The target, a TerB family tellurite resistance protein from Alistipes indistinctus (possibly one domain of it): MLKLFTKSTRNQNSEVDQFYSQFSEEQKAAIICNLFVMMAADGNLHGNEKNLLNSICDSFSMPLEDIAVTKLARKGAEYASTILNDMELSQKEWYIMLLYSMIYADGHADEEEIDLLIHLAEQIGVSQEQCAKIIEKSISIMNQFIK

The starting design, a 94-residue minibinder: QKSPFKEIKYAFGEIEINGKPYIVFVLQYKTRKGKRNIYAVILKPNELDDDDREEVLDLIREIIEFADEHADDDDVDLDELYDLIDRLIDVLDQ

Structure prediction before any mutation:
């Protein structure tokens, strides 16, 4: 999943472009908003998670200071999540894997970060049990790819 | 019986994303009904004029002070927090 963010934009195949084009502008802003919230959740604003946020902003062609993002952030992560509730299941799985990748960016996931992930997943209709399965899938993919 | 979850949490600082610096503030709190609310302010350093930036930073400091004073309180009157948040948003959305 994460490798889709690092592909060159030059000569990208239509499948990758089509996947990103399925998100509305408001959905893109909500994803960036909640990804930022996940990054900042542990109070550490100087971690390695910035690289993932950079990659998503680039892939969506939407900088963090975009008014769509900053207005959603001021309405709150719960409101932003209501925009994402209508996503397809595969999009929701991708989003949850993305949030988990933010947590795991420094190699450690603490309990409060996992609780926030579960909270955000529930707000888009993904149960804690479904979220755990998605996390296990994310770990398996990461282990195959990194090792 | 009582959850170890703190009722009000925040992060405040300067970060760099895609080579651009930002001043950021993230606030989490629980309402009396148990609803978890999470808000964020994201600013470039020169986005606001000096007076508005000072007012935003002062309001952020007031929110932080409120959170620190009530960190261990079980029953916090959030009306002051809501007023500070509303004032902060008014400056940002003008």
């Amino acid at each position: 999943m994460l490798k889709l963010f690092t592909k060159s934009t030059r000569n990208q195949n239509s499948e990758v472009d089509q996947f990103y084009s399925q998100f509305s502008e408001e959905q893109k802003a909500a994803i960036i908003c909640n990804l930022f919230v996940m990054m900042a959740a542990d109070g550490n604003l100087h971690g390695n998670e910035k690289n993932l946020l950079n990659s998503i902003c680039d892939s969506f062609s939407m900088p963090l200071e975009d008014i769509a993002v900053t207005k959603l952030a001021r309405k709150g992560a719960e409101y932003a999540s209501t925009i994402l509730n209508d996503m397809e299941l595969s999009q929701k799985e991708w989003y949850i894997m993305l949030l988990y990748s933010m947590i795991y960016a420094d190699g450690h996931a603490d309990e409060e970060e996992i609780d926030l992930l579960i909270h955000l997943a529930e707000q888009i209709g993904v149960s804690q049990e479904q979220c755990a399965k998605i996390i296990e899938k994310s770990i398996s993919i990461m282990n195959q790819f990194i090792k | 019986q009582k959850s170890p979850f703190k009722e009000i949490k925040y992060a405040f600082g300067e970060i760099e994303i895609n080579g651009k610096p930002y001043i950021v503030f993230v606030l989490q709190y629980k309402t009396r009904k148990g609803k978890r609310n999470i808000y964020a302010v994201i600013l470039k350093p020169n986005e606001l004029d000096d007076d508005d930036r000072e007012e935003v930073l002062d309001l952020i400091r007031e929110i932080i002070e409120f959170a620190d004073e009530h960190a261990d309180d079980d029953d916090v009157d959030l009306d002051e927090l809501y007023d500070l948040i509303d004032r902060l948003i008014d400056v940002l959305d003008q």

The target site is mostly helical. It has a hydrophobic patch around F36, V37, A40, L45 and L64, a stretch from A73 to E78 that offers backbone hydrogen bonds, and charged residues including K50, E65, R74, E112 and D115. The binder meets it with three strands, adjoining loops and its second helix.

Every structure and every verdict on binding here is computed, not measured. Each candidate is made from the best design so far, the baseline, and compared with it.

## Candidate 1: the first strand

Is I15->F a gain, a loss or neutral for predicted binding? A large loss. Binder I15 rests against target L45, and with phenylalanine there the binder has no reliable placement. Both side chains are hydrophobic, so the ring's size or shape is the likely problem.

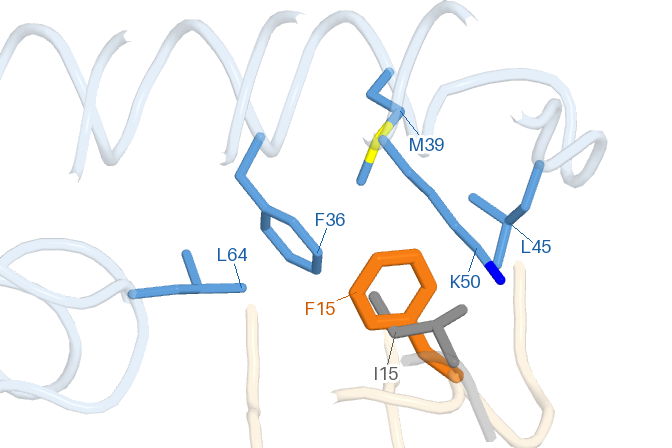
I15->F, with the old side chain gray, the new one orange and target residues, including F36, L45 and L64, blue. In every panel, a dashed line is a polar contact in that particular model; the description keeps to bonds found in a majority of the models.

## Candidate 2: aromatic rings

Would I17->F/R36->H/I38->Y tighten or loosen the modelled grip? Loosen it greatly. In the baseline, binder I17 touches target K50 and L64, R36 lies on target L116 and H119, and I38 meets target V37. The candidate finds no convincing fit. Rigid rings may suit these spaces poorly, but no single mutation can be blamed.

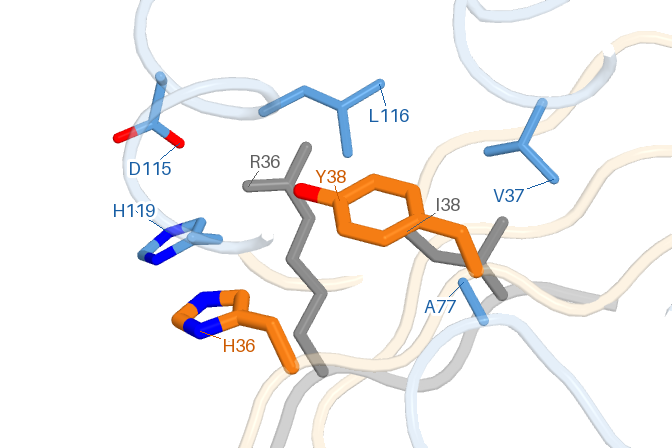
I38->Y and R36->H beside target V37, A77, L116 and H119.

## Candidate 3: swapping polarity

If we make E16->W/N18->L/A40->D, do we lose predicted affinity? Yes, it falls sharply, and the binding geometry becomes uncertain. Binder E16 only grazes target K50, but N18 hydrogen-bonds to target N54 and binder A40 sits on target F36. Leucine cannot make that side-chain bond, and aspartate would put a charge against a hydrophobic ring. Either could contribute.

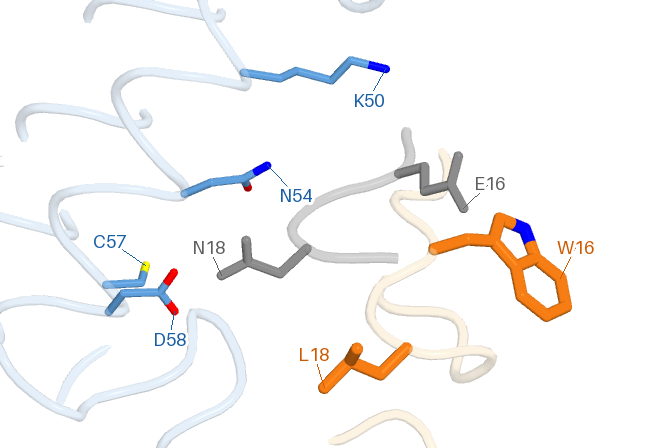
N18->L and E16->W, overlaid on the baseline pose, near target K50 and N54.

## Candidate 4: moving charges

How does I15->E/R36->L/K44->I change predicted binding? It erodes it badly, leaving no trustworthy pose. Glutamate replaces the hydrophobic partner of target L45, while the binder gives up positive side chains beside target H119 and E65. A more negative binder may be a poor match for this site's acidic residues.

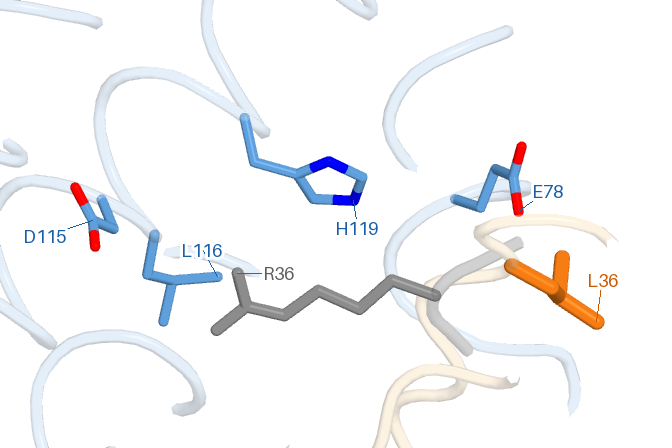
R36->L, overlaid on the baseline pose, near target D115, L116 and H119.

## Candidate 5: the first two strands

Does E14->K/I17->E/V24->L count as a predicted gain, loss or neutral change? A large loss, with no dependable arrangement of the complex. Binder E14 has no steady target partner, whereas I17 touches target K50 and L64, and V24 touches target F36. A charge at 17 or a longer side chain at 24 could upset that packing.

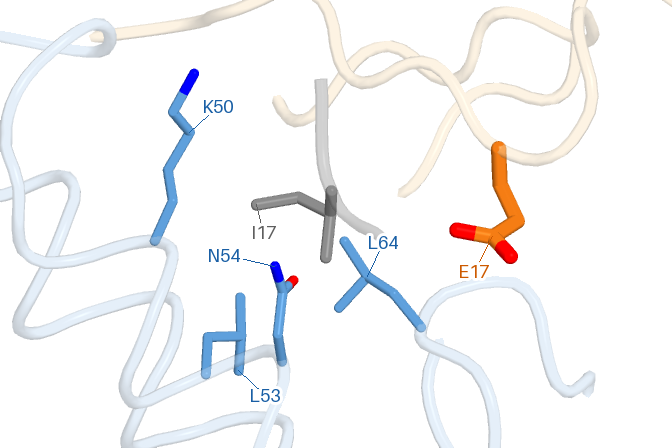
I17->E, overlaid on the baseline pose, among target K50, L53, N54 and L64.

## Candidate 6: lysines and an isoleucine

Would K9->M/K35->P/I42->L tighten or loosen the predicted hold? Loosen it severely, and no clear pose emerges. Binder K9 and K35 form salt bridges with target E112 and E78 respectively, which their replacements cannot make. Proline also tends to disrupt strands, and leucine at 42 may fit target F36 and L64 differently.

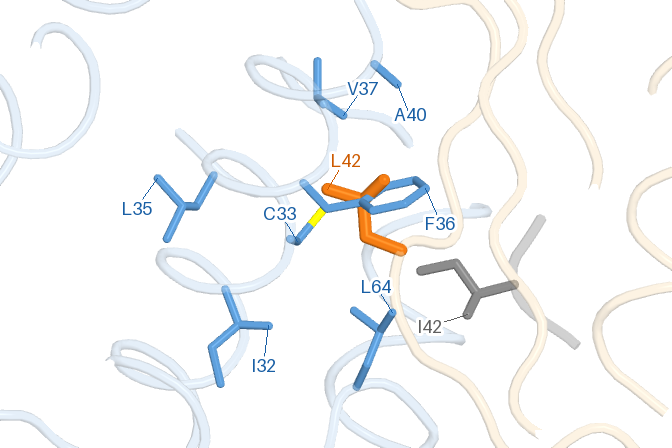
I42->L, overlaid on the baseline pose, near target F36 and L64.

## Candidate 7: strands and helix

If we make K20->M/K35->H/L92->E, is affinity expected to fall? Yes, steeply, and the binder's position becomes doubtful. The mutations remove the lysines that pair with target E65 and E78, along with a leucine resting on target R74. Glutamate could in principle pair with that arginine, but it does not rescue this combination.

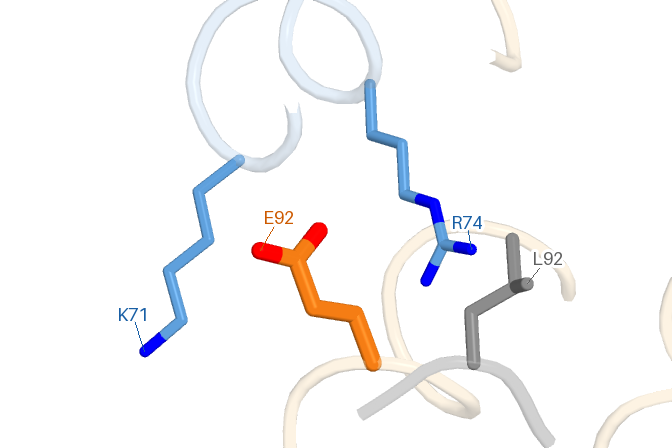
L92->E beside target K71 and R74.

## Candidate 8: hydroxyl groups

Briefly, what does E14->S/I17->Y do to computed binding? It erodes it heavily, with no credible placement. Since binder E14 makes no lasting target contact, suspicion falls on tyrosine being too bulky where I17 meets target K50 and L64. That mutation is not tested alone, however.

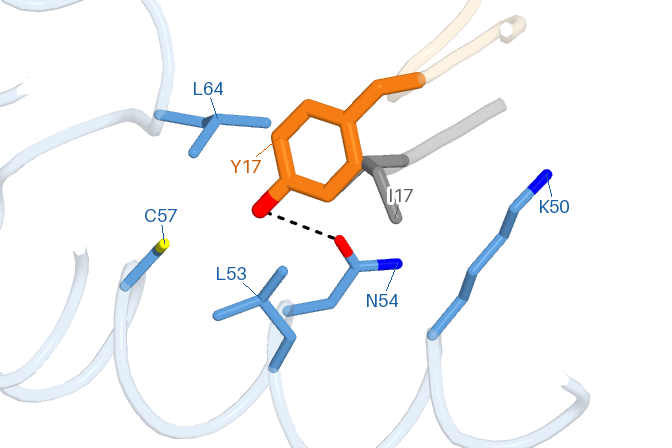
I17->Y among target K50, L53, N54 and L64.

## Candidate 9: polar replacements

Is N18->Q/K44->H/L92->Q a gain, a loss or neutral for modelled binding? A large loss. Binder N18, K44 and L92 contact target N54, E65 and R74 respectively. Glutamine at 18 keeps the amide but lengthens its reach, which may spoil the hydrogen bond. Without a reliable pose, the cause stays open.

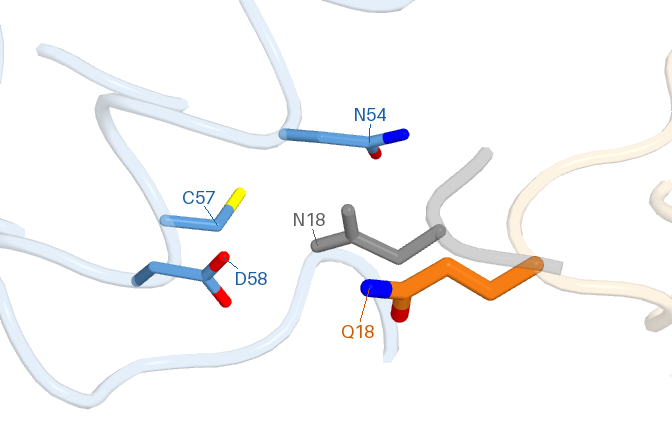
N18->Q near target N54, C57 and D58.

## Candidate 10: one more carbon

Would V26->I tighten or loosen the predicted grip? Loosen it greatly. Binder V26 nestles against target F36 and A40, and one extra carbon is enough to leave the complex without a convincing fit. This suggests very little spare room over the hydrophobic patch.

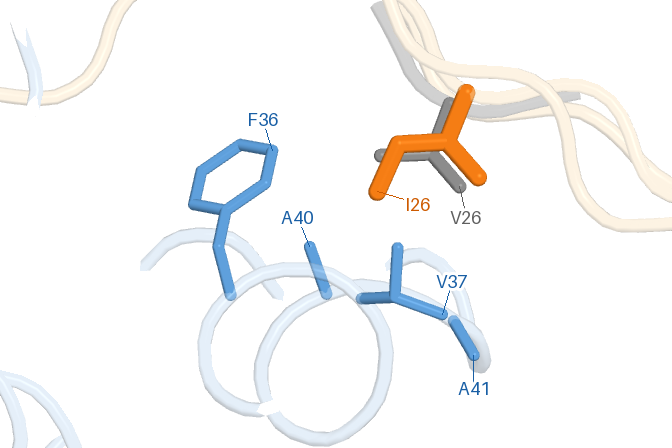
V26->I against target F36, V37, A40 and A41.

## Candidate 11: acidic side chains

If we make N18->D/V26->E, do we lose computed affinity? Yes, by a wide margin, and the pose is uncertain. Aspartate alters the hydrogen-bond partner of target N54. Glutamate at 26 is probably the greater burden, bringing both length and charge to the place where valine meets target F36 and A40.

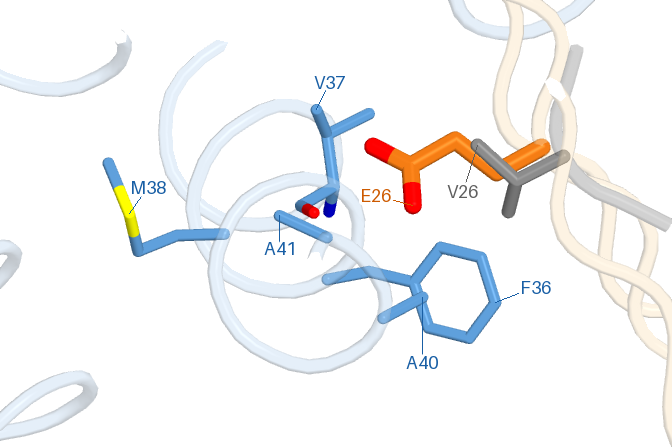
V26->E, overlaid on the baseline pose, near target F36, A40 and A41.

## Candidate 12: trimming polar groups

In short, how does Y22->F/D93->S affect predicted binding? It erodes it severely, leaving no dependable geometry. Binder Y22 lies against target L64 and hydrogen-bonds to target E65, while D93 forms a salt bridge with target R74. The replacements lack the hydroxyl and the charge, so one or both of these links probably matter.

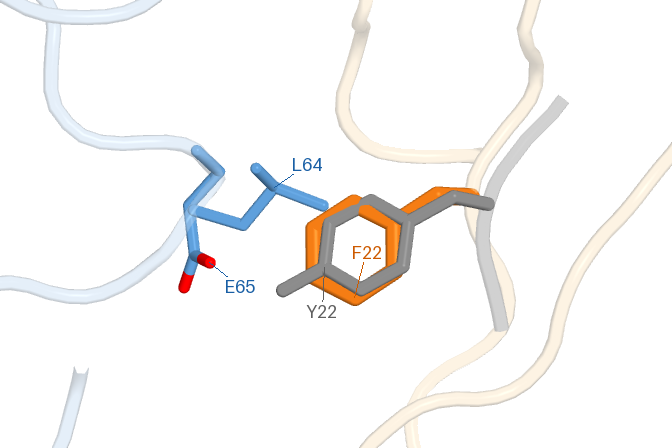
Y22->F beside target L64 and E65.

## Candidate 13: the third strand

Is N37->G a gain, a loss or neutral for predicted binding? A gain, and it becomes the baseline. Binder position 37 only brushes target E78 before and after, so its own contacts do not explain the result.

Elsewhere, binder Q28 gains a hydrogen bond to the backbone of target A41, and K30 a salt bridge with target D115. Binder K35 loses its bridge to target E78, and E7 comes close to the like-charged target E112. Glycine's small size or flexibility may let the strand settle differently.

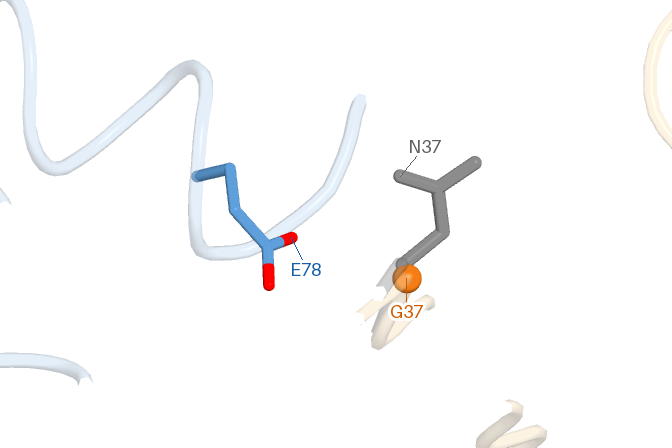
N37->G beside target E78.

## Candidate 14: smaller, polar side chains

Would I38->T/Y39->N/I89->D tighten or loosen the modelled grip? Tighten it, and all three mutations carry forward. Binder T38 gives up isoleucine's packing against target V37 and L116, but keeps the backbone bonds to target A77 and E78 and adds a hydrogen bond to E78. Where Y39 lay on target K75 and G76, N39 hydrogen-bonds to the backbone of target R74 and K75. Binder D89 turns a packing contact with R74 into a salt bridge.

Some contacts disappear, including binder Q28 with target A41 and binder A40 with target F36. The new polar bonds plausibly outweigh these losses, though the credit belongs to the set.

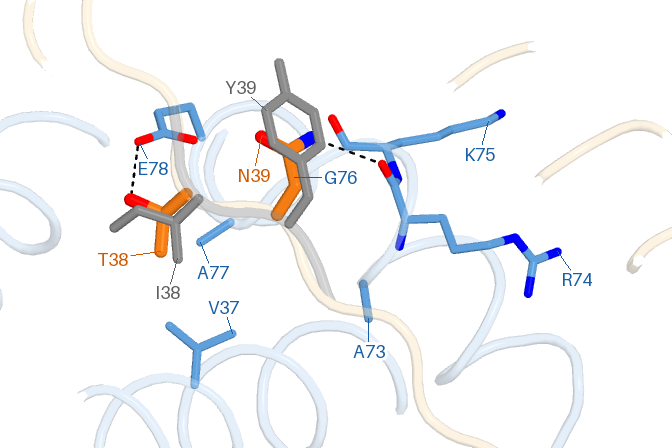
I38->T and Y39->N with target V37 and the stretch from A73 to E78.

## Candidate 15: hydrophobic replacements

If we make T38->I/K44->L, do we lose predicted affinity? Yes, it falls sharply. Binder T38 bonds to target A77 and E78, and K44 rests on target E65, but neither replacement holds a steady contact. The binder shifts, picking up contacts such as V41 with target F36 and losing the bridge from K20 to target E65. Earlier baselines accommodate I38, so the cause may be L44, or isoleucine in its changed surroundings.

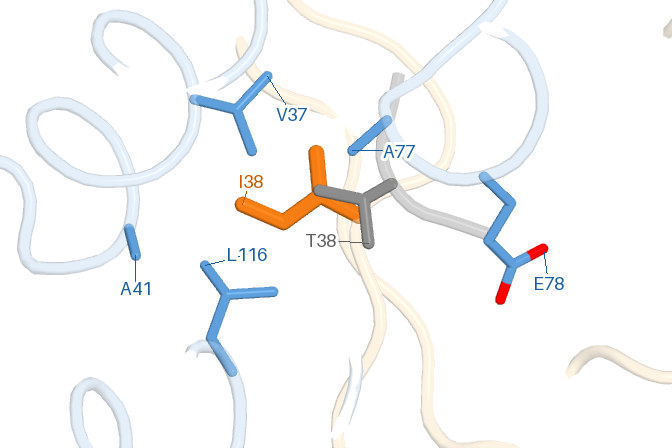
T38->I near target V37, A77, E78 and L116.

## Candidate 16: loop positions

How does E7->Y/N18->S change computed binding? It boosts it, giving a new baseline. Binder Y7 has no steady target partner, but replacing E7 removes a likely repulsion from target E112. Binder S18 hydrogen-bonds to target N54, which N18 merely touches in the preceding baseline.

Binder P4 now meets target E111, the F5 backbone bonds to target E112, and V26 reaches target A41, although K30 loses its bridge to target D115. Either mutation, or both, may be responsible.

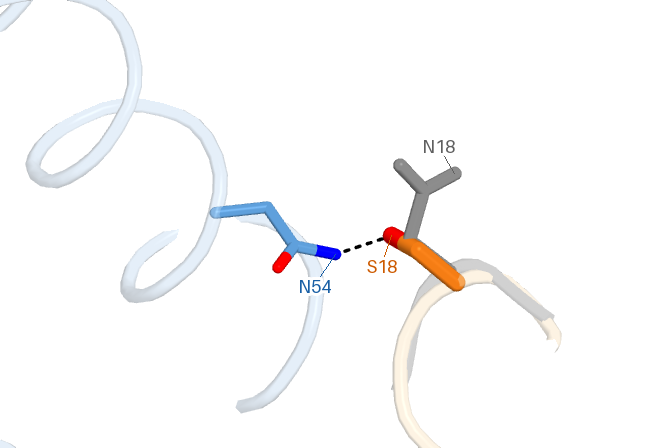
N18->S beside target N54.

## Candidate 17: the N-terminus

Does Q1->R count as a predicted gain, loss or neutral change? About neutral, so the baseline stays. Binder Q1 has no lasting target contact, whereas arginine leans on target I118. Meanwhile the backbone bond from binder F5 to target E112 disappears, and the effects may cancel.

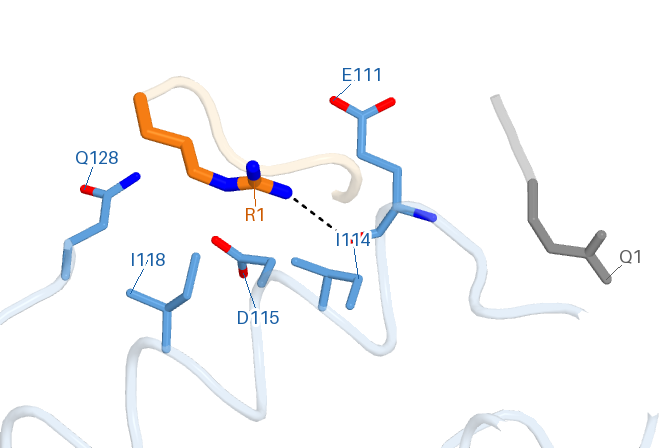
Q1->R, with the old binder overlaid on the new pose, near target E111, D115 and I118.

## Candidate 18: a tryptophan

Would G37->W tighten or loosen the predicted grip? Loosen it greatly. Binder G37 scarcely reaches target E78, while tryptophan lies against target L116 and H119, and binder I15 gains contact with target F36. But binder P4, F5 and S18 lose their links to target E111, E112 and N54 respectively. Fitting the large ring seems to disturb distant parts of the interface.

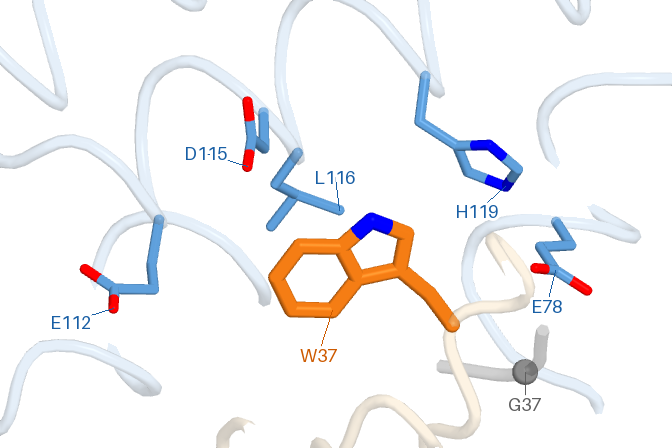
G37->W near target E78, L116 and H119.

## What this target wants

The best design is candidate 16, which carries E7->Y/N18->S/N37->G/I38->T/Y39->N/I89->D and is predicted to bind far better than the start.

Its sequence: QKSPFKYIKYAFGEIEISGKPYIVFVLQYKTRKGKRGTNAVILKPNELDDDDREEVLDLIREIIEFADEHADDDDVDLDELYDLIDRLDDVLDQ

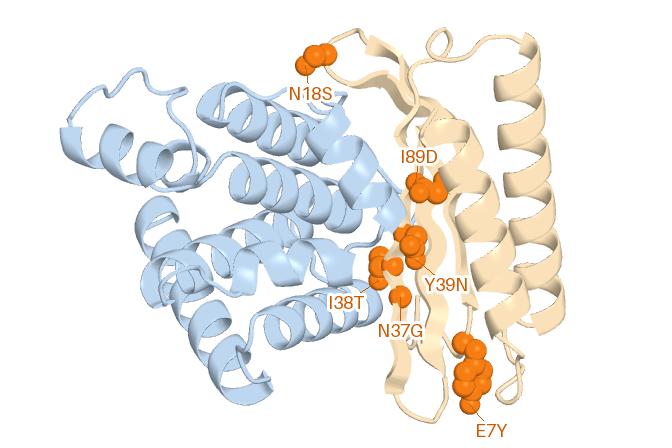
The whole final complex, with the target pale blue, the binder pale orange and the side chains that differ from the start as orange spheres.

Over the target's hydrophobic patch, the predictions favor the binder's original branched side chains: I15, I17, V24, V26 and I42. Added bulk at 15 or 26 is enough on its own to damage predicted binding, while the evidence for the others comes from combined mutations.

Along target A73 to E78, they favor a strand that hydrogen-bonds through its backbone at binder positions 38 and 40, with glycine at 37. Small, polar T38 and N39 are favored as a set with D89, which joins D93 in pairing with target R74.

Around the rim, the favored design keeps binder K9 against target E112, R36 against target D115 and H119, and K20, Y22 and K44 around target E65. It also combines an uncharged residue at 7 with a short hydrogen-bonding side chain at 18.

The predictions argue against crowding or charging the hydrophobic contacts, stripping away the partners of the target's charged residues, and placing a large ring at binder position 37, even one that makes new contacts.